An antibody Fv against a Thermobacillus glutaredoxin

The surface covered by this binder centred on one helix of a Thermobacillus glutaredoxin and the loop that follows it, where charged side chains flank hydrophobic ones. Every structure and outcome described here came from prediction, and no binding was measured.

Target sequence: MKLYTKTVCPRCLWIKSEVRRSGREVEIVDIDKEESARERLITAGVRTVPALEADGRFWTDPEAMLAKLGGGHG

Starting Fv: VH: EVQLQQSGAELVKPGASVKLSCTASGFTDDDMVMHWVKQRPEKGLEWIGRIAPGYGSIKYDPKFQDKATITADTSSNTAYLQLSSLTSEDTAVYYCAGQDIRGLAYWGQGTTLTVSS VL: DIQMTQSPASLSASVGETVTITCRASGNIERYLAWYQQKQGKSPQLLVYNADTLADGVPSRFSGSGSGTQYSLKINSLQPEDFGSYYCQHTYTALFTFGGGTKLEIK

Binder residues are labelled VH or VL and numbered sequentially along each chain; unlabelled residues belong to the target. Initially, CDR-H2 lay against R38, E39 and I42 of the helix, CDR-H3 reached from its end to G45, V46 and R47, and VL touched R40, T43 and the region around R57. Each step applied replacements to the incumbent, the best design so far, and was compared with it.

Step 1. VH F27->Y with VL T53->K was a predicted loss for binding. VL T53, in CDR-L2, had hydrogen-bonded to R57, whereas the lysine found no steady partner, perhaps because the positive charges repelled. VL Y32 also lost its hold on R57. VH Y27, in CDR-H1, only grazed R47. The starting design remained the incumbent.

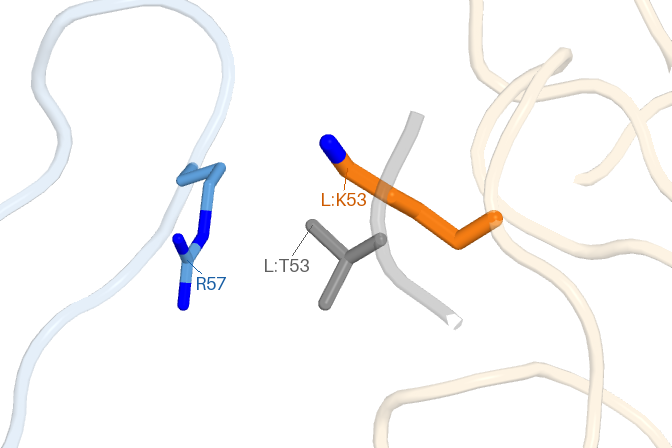
VL T53->K beside R57, with the old side chain in gray, the new one in orange and the target's residues in blue. Dashes in these pictures mark polar contacts in a single prediction; the text counts only contacts that most of the models share.

Step 2. Predicted binding, given VH D100->Q, VL N50->D and VL T91->H, dropped sharply. VL N50 had rested against R57, while VH D100 in CDR-H3 had brushed A44 and G45, and VL T91 in CDR-L3 had brushed T43. An aspartate near R57 might seem complementary, but the variant could not be placed reliably, and the cause stayed unresolved.

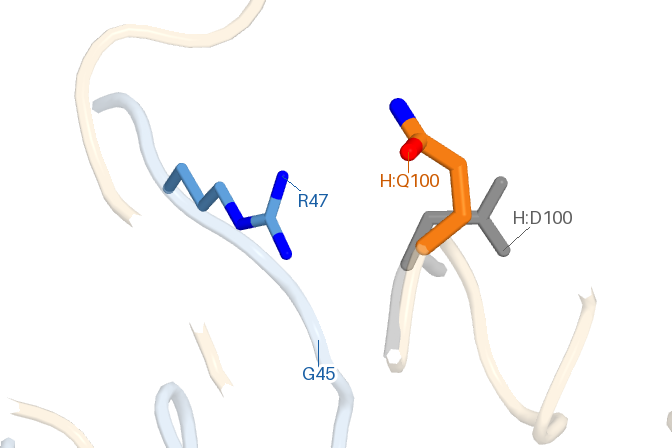
VH D100->Q near G45 and R47, overlaid on the incumbent's pose.

Step 3. VH R50->Q and VH Y55->L greatly weakened predicted affinity. These CDR-H2 replacements removed the charge that paired with E39 and the ring that lay on R38 and I42. No dependable complex emerged, and either loss could have been responsible.

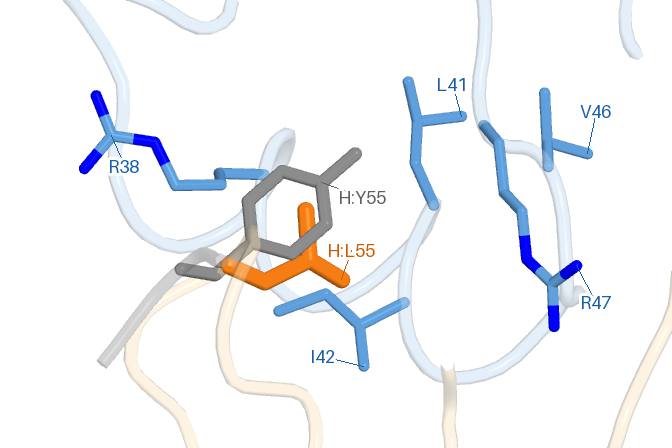
VH Y55->L with R38, L41, I42, V46 and R47, overlaid on the incumbent's pose.

Step 4. VH V33->I with VL F96->R probably made a worse binder, according to the prediction. VH V33, in CDR-H1, had scarcely reached R47, while the ring of VL F96, in CDR-L3, had rested on T43. The variant's placement was uncertain. A flexible, charged arginine may have been a poor substitute for that flat surface.

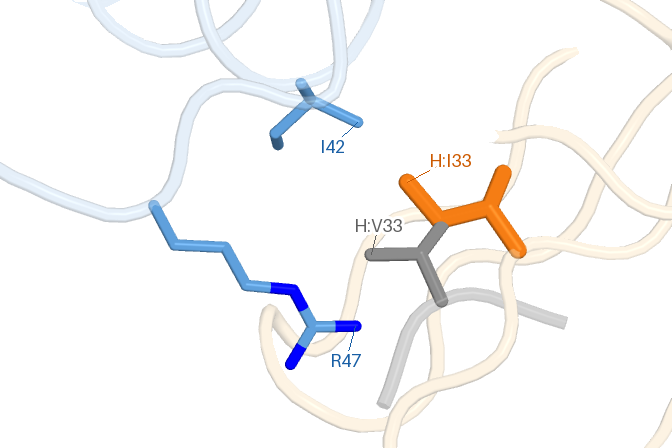
VH V33->I near I42 and R47.

Step 5. When VH D31->Y, VH A52->L and VL Y92->R were made, binding was expected to be much poorer. VH D31 had lain against R47, VH A52 against I42, and the backbone of VL Y92 had hydrogen-bonded to R40. Crowding by the larger VH side chains or repulsion from R40 was plausible, but no trustworthy pose was available to distinguish them.

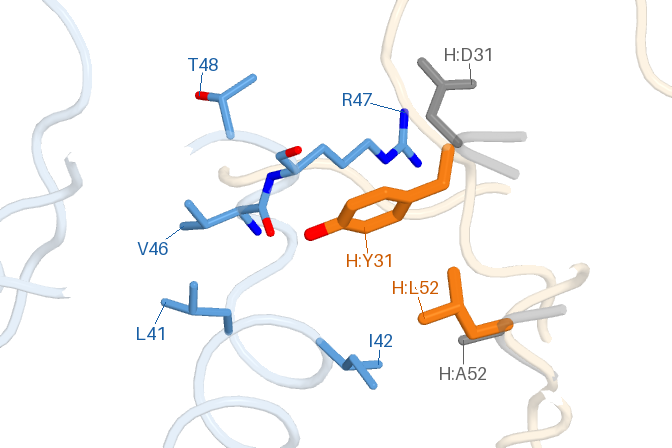
VH D31->Y and VH A52->L with L41, I42, V46, R47 and T48, overlaid on the incumbent's pose.

Step 6. In the presence of VH Y55->F, VH I101->G and VL F96->W, modelled binding appeared enhanced. Where the tyrosine had touched R38 and I42, VH F55 also reached I31, L41, V46 and R47, suggesting a better fit in this largely hydrophobic patch. VH G101, in CDR-H3, gave up the isoleucine's packing on V46 and backbone bond to G45, while VL W96 stayed on T43. VH V33 and VH R50 closed onto I42, and VH R102 onto T43, although VH Q99 and VL Y32 lost hydrogen bonds. No replacement could be credited alone, and all were carried into the new incumbent.

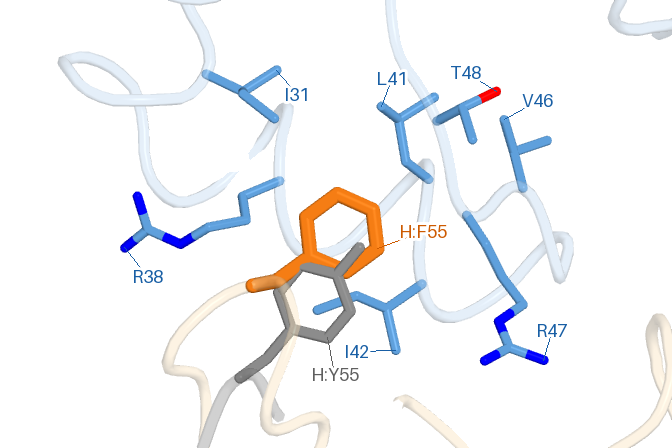
VH Y55->F among I31, R38, L41, I42, V46, R47 and T48.

Step 7. VH D29->R, VH Q99->F and VH R102->Y together were a large predicted loss for binding. In CDR-H1, VH D29 had formed a salt bridge with R47. In CDR-H3, VH Q99 had hydrogen-bonded to the backbone of I42, and VH R102 had covered T43 and A44. The variant had no reliable pose; the charge reversal and the loss of the glutamine's amide were both plausible causes.

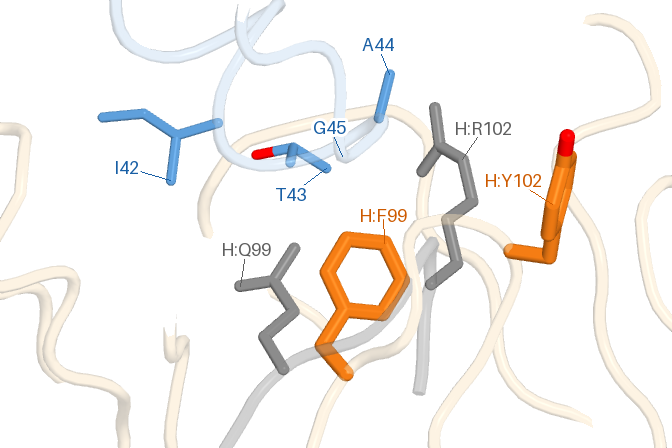
VH Q99->F and VH R102->Y beside I42, T43, A44 and G45.

Step 8. Computed binding, given VH M32->Y, VH R50->M and VH Q99->F, fell steeply. VH M32, in CDR-H1, had been marginal to R47. The other replacements put nonpolar side chains where E39 and the backbone of I42 had found polar partners, which may explain why no convincing complex formed.

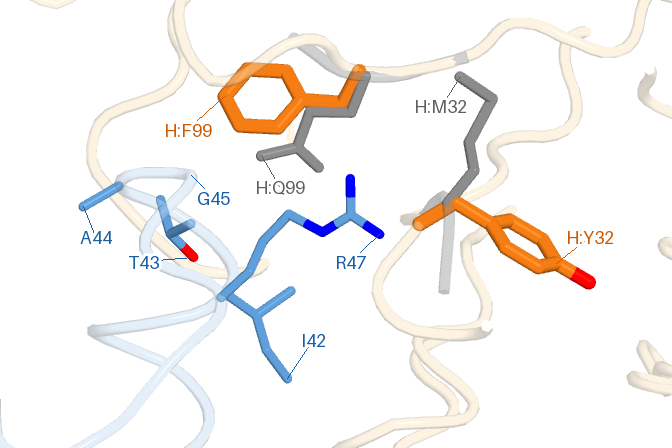
VH Q99->F and VH M32->Y with I42 to G45 and R47, overlaid on the incumbent's pose.

Step 9. VH D31->Y, VH G101->Y and VL Y32->F markedly weakened predicted affinity, leaving the pose uncertain. VH D31 had bonded to R47 through its backbone, and VL Y32, in CDR-L1, by now only skimmed G56. VH G101 had lain by T43, A44 and G45, where a ring may not have fitted, although the starting design had accommodated isoleucine.

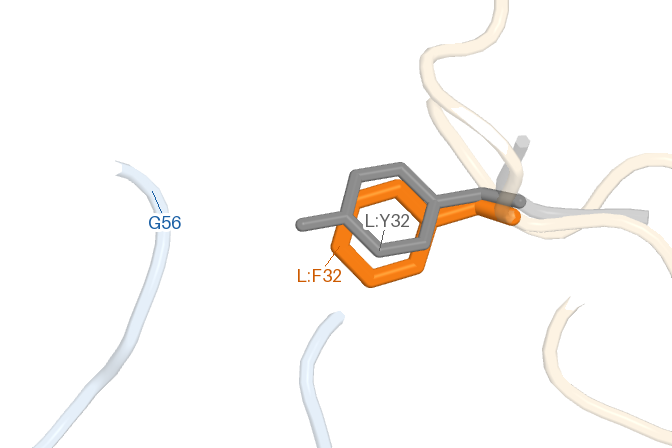
VL Y32->F near G56, overlaid on the incumbent's pose.

Step 10. VH F55->L, VH G101->Y and VH R102->L probably made a far worse binder in the model, which could not settle on a pose. Leucine kept position 55 hydrophobic but lacked the broad ring that had spanned the patch around I42. The bulk added at 101, or the loss of the arginine over T43 and A44, could equally have mattered.

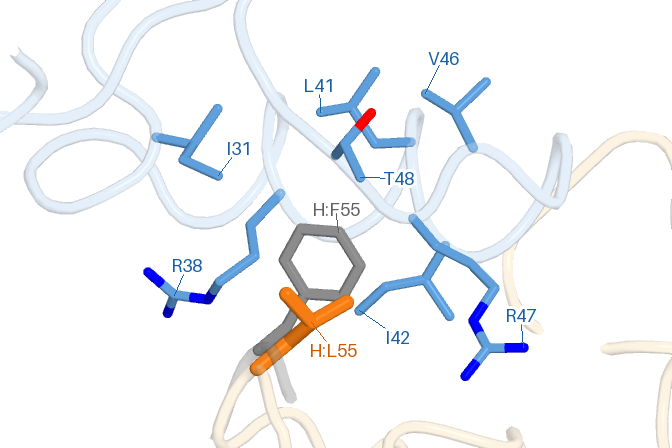
VH F55->L among I31, R38, L41, I42 and V46 to T48, overlaid on the incumbent's pose.

Step 11. When VH F55->Y, VH Q99->N and VL A94->H were made, expected binding was much poorer. The pose shifted, and the tyrosine kept only I42 from the phenylalanine's patch. The shorter VH N99 bonded to the backbone of T43 instead of I42, and VL H94, in CDR-L3, merely brushed T43. VH V33, VH R50 and VH A52 all left I42, a loss that new hydrogen bonds to T43 and E53 apparently did not offset.

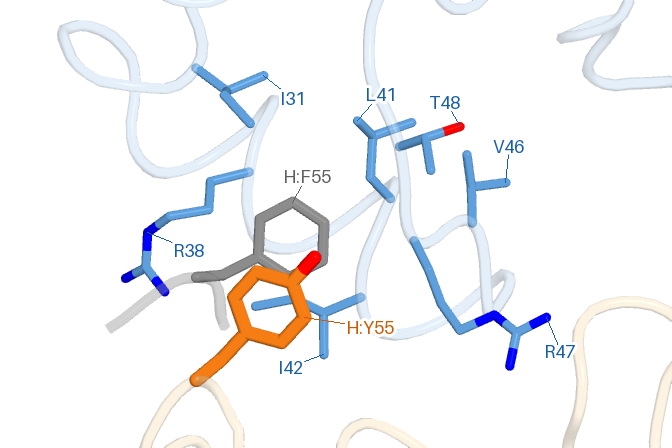
VH F55->Y among I31, R38, L41, I42, V46, R47 and T48.

Step 12. With VH V33->T and VH D100->E, predicted binding appeared enhanced, and both replacements passed into the new incumbent. The more polar threonine touched I42 less than valine had, and neither acid at VH position 100 held a steady contact. VH K59, in CDR-H2, took over the salt bridge to E39 from VH R50, while VH D31 lost its bond to R47 and VH F55 left R38. These contacts did not readily explain the gain.

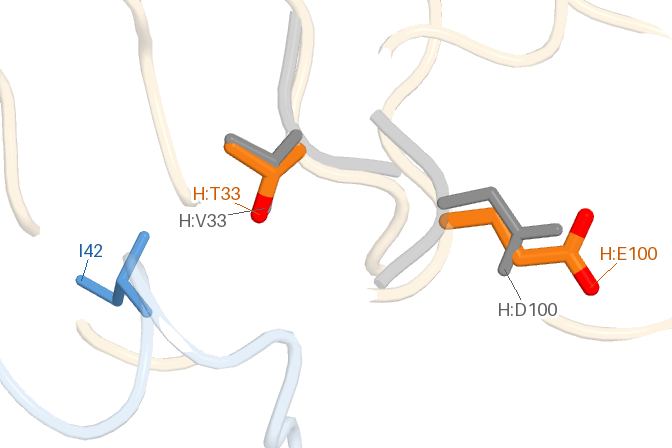
VH V33->T and VH D100->E, shown with I42.

Step 13. VH Q99->N, VL T91->L and VL W96->L amounted to a large predicted loss for binding. The asparagine again bonded to the backbone of T43 rather than I42, and VL L96 scarcely reached T43, where the tryptophan had rested. VH F55 withdrew from I31, L41 and V46. New polar contacts, including a backbone bond from VL L91 to R40, seemed poor compensation for the lost packing.

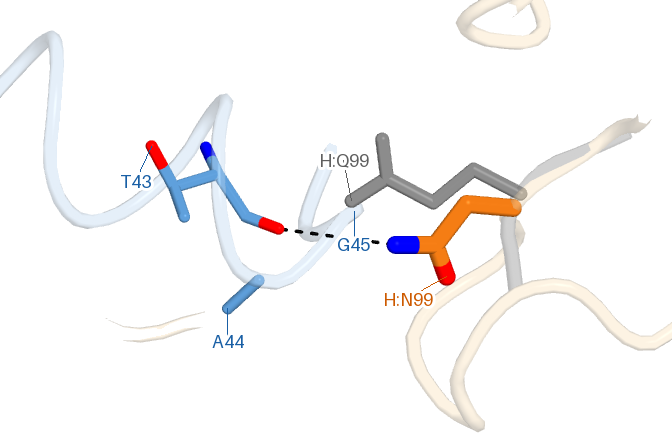
VH Q99->N beside T43, A44 and G45, with the incumbent overlaid on the new pose.

Step 14. Modelled binding, given VH D31->G, VH R50->G and VH F55->Y, dropped sharply. This time the tyrosine covered the whole patch and hydrogen-bonded to the backbone of V46, and VH position 31 stayed marginal to R47. The likelier liabilities were therefore the glycine at VH position 50, which abandoned I42, and a new close approach of VH R102 to the like-charged R40.

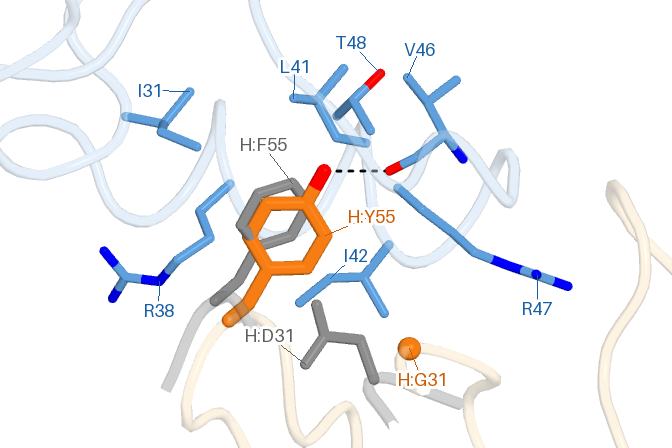
VH F55->Y and VH D31->G with I31, R38, L41, I42 and V46 to T48.

Step 15. VH D29->Q and VH Q99->I greatly weakened predicted affinity. VH Q29 lost the salt bridge to R47 and only grazed T48. VH I99 lay against G45, but its side chain could not hydrogen-bond to the backbone of I42. VH F55 also left L41, and VH R50 replaced VH K59 at E39. As in every earlier replacement of VH Q99, other changes confounded its contribution.

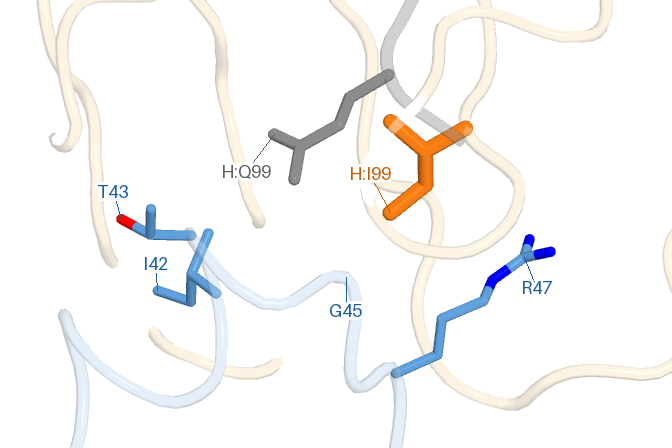
VH Q99->I beside I42, T43, G45 and R47.

Step 16. VH D29->W with VL W96->E was predicted to make a worse binder. The new tryptophan found no lasting contact in place of the salt bridge to R47. The glutamate hardly met T43, which also lost VH R102, although VH R50 gained a hydrogen bond to it. The result was consistent with T43 favoring an aromatic cover.

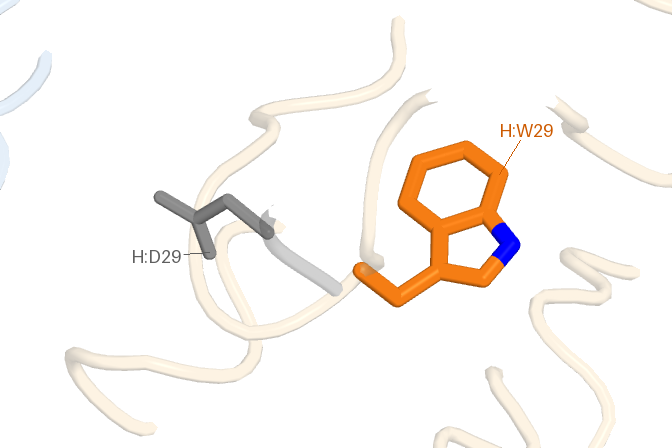
VH D29->W, with the incumbent overlaid on the new pose and no target residue near enough to draw.

Step 17. When VH D29->E, VL T93->S and VL W96->Y were made, binding was expected to be comparable, and the incumbent stood. VL Y96 kept a ring on T43 and hydrogen-bonded to its backbone, while VL S93, like the threonine, only brushed it. VH E29 lost contact with R47, though VH D30 moved against it. The salt bridge thus seemed dispensable in this setting.

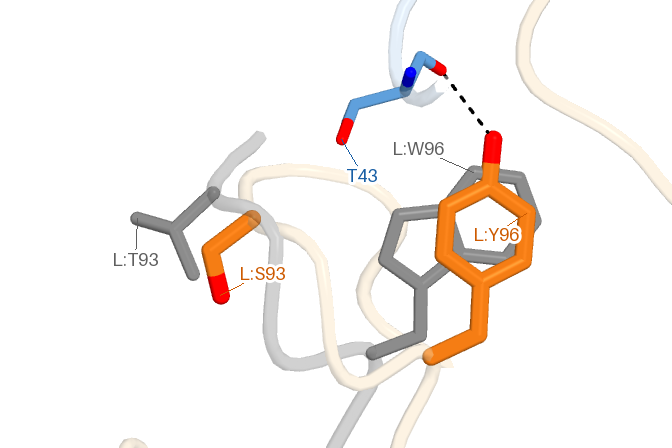
VL W96->Y and VL T93->S beside T43.

Step 18. In the presence of VH D29->N and VH D31->N, predicted binding appeared essentially unaffected, and neither was kept. VH N29 exchanged the salt bridge for a hydrogen bond to R47, and VH position 31 remained peripheral. A neutral amide apparently served about as well as the acid here.

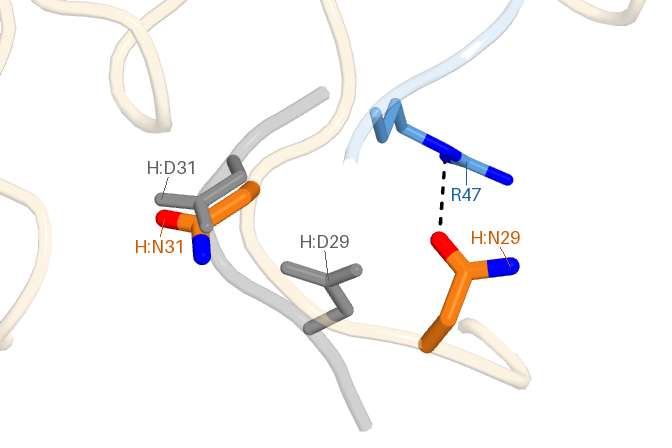
VH D29->N and VH D31->N near R47.

The best design was the incumbent from step 12, carrying VH V33->T, VH Y55->F, VH D100->E, VH I101->G and VL F96->W. It was predicted to bind far better than the starting Fv, although its modelled interface was only moderately certain.

Final Fv: VH: EVQLQQSGAELVKPGASVKLSCTASGFTDDDMTMHWVKQRPEKGLEWIGRIAPGFGSIKYDPKFQDKATITADTSSNTAYLQLSSLTSEDTAVYYCAGQEGRGLAYWGQGTTLTVSS VL: DIQMTQSPASLSASVGETVTITCRASGNIERYLAWYQQKQGKSPQLLVYNADTLADGVPSRFSGSGSGTQYSLKINSLQPEDFGSYYCQHTYTALWTFGGGTKLEIK

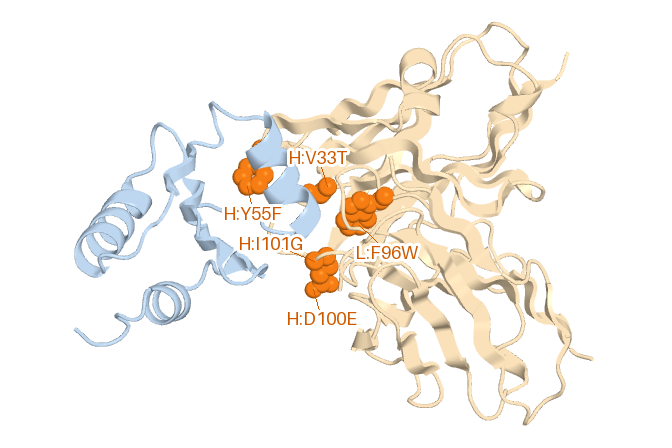
The final complex, with the target in pale blue, the binder in pale orange and side chains differing from the start as orange spheres.

Because replacements always came in groups, this target's preferences remain inferences. The predictions favored an aromatic ring at VH position 55, with phenylalanine in the best design, over the patch formed by I31, L41, I42, V46 and R47, while VH R50 and VH A52 enclosed I42. They favored glutamine at VH position 99, which could reach the backbone of I42, and tryptophan or tyrosine at VL position 96 over T43, alongside VH R102. E39 was paired with a basic residue, finally VH K59. R47 was less demanding, accepting aspartate or asparagine at VH position 29 and even the loss of that contact.

The predictions disfavored combinations that replaced VH R50 or VH Q99, removed the ring at VH position 55 or VL position 96, put tyrosine at VH position 31 or 101, or brought positive charge near the target's arginines. Added polar contacts generally did not rescue designs that had loosened their packing around I42 and T43.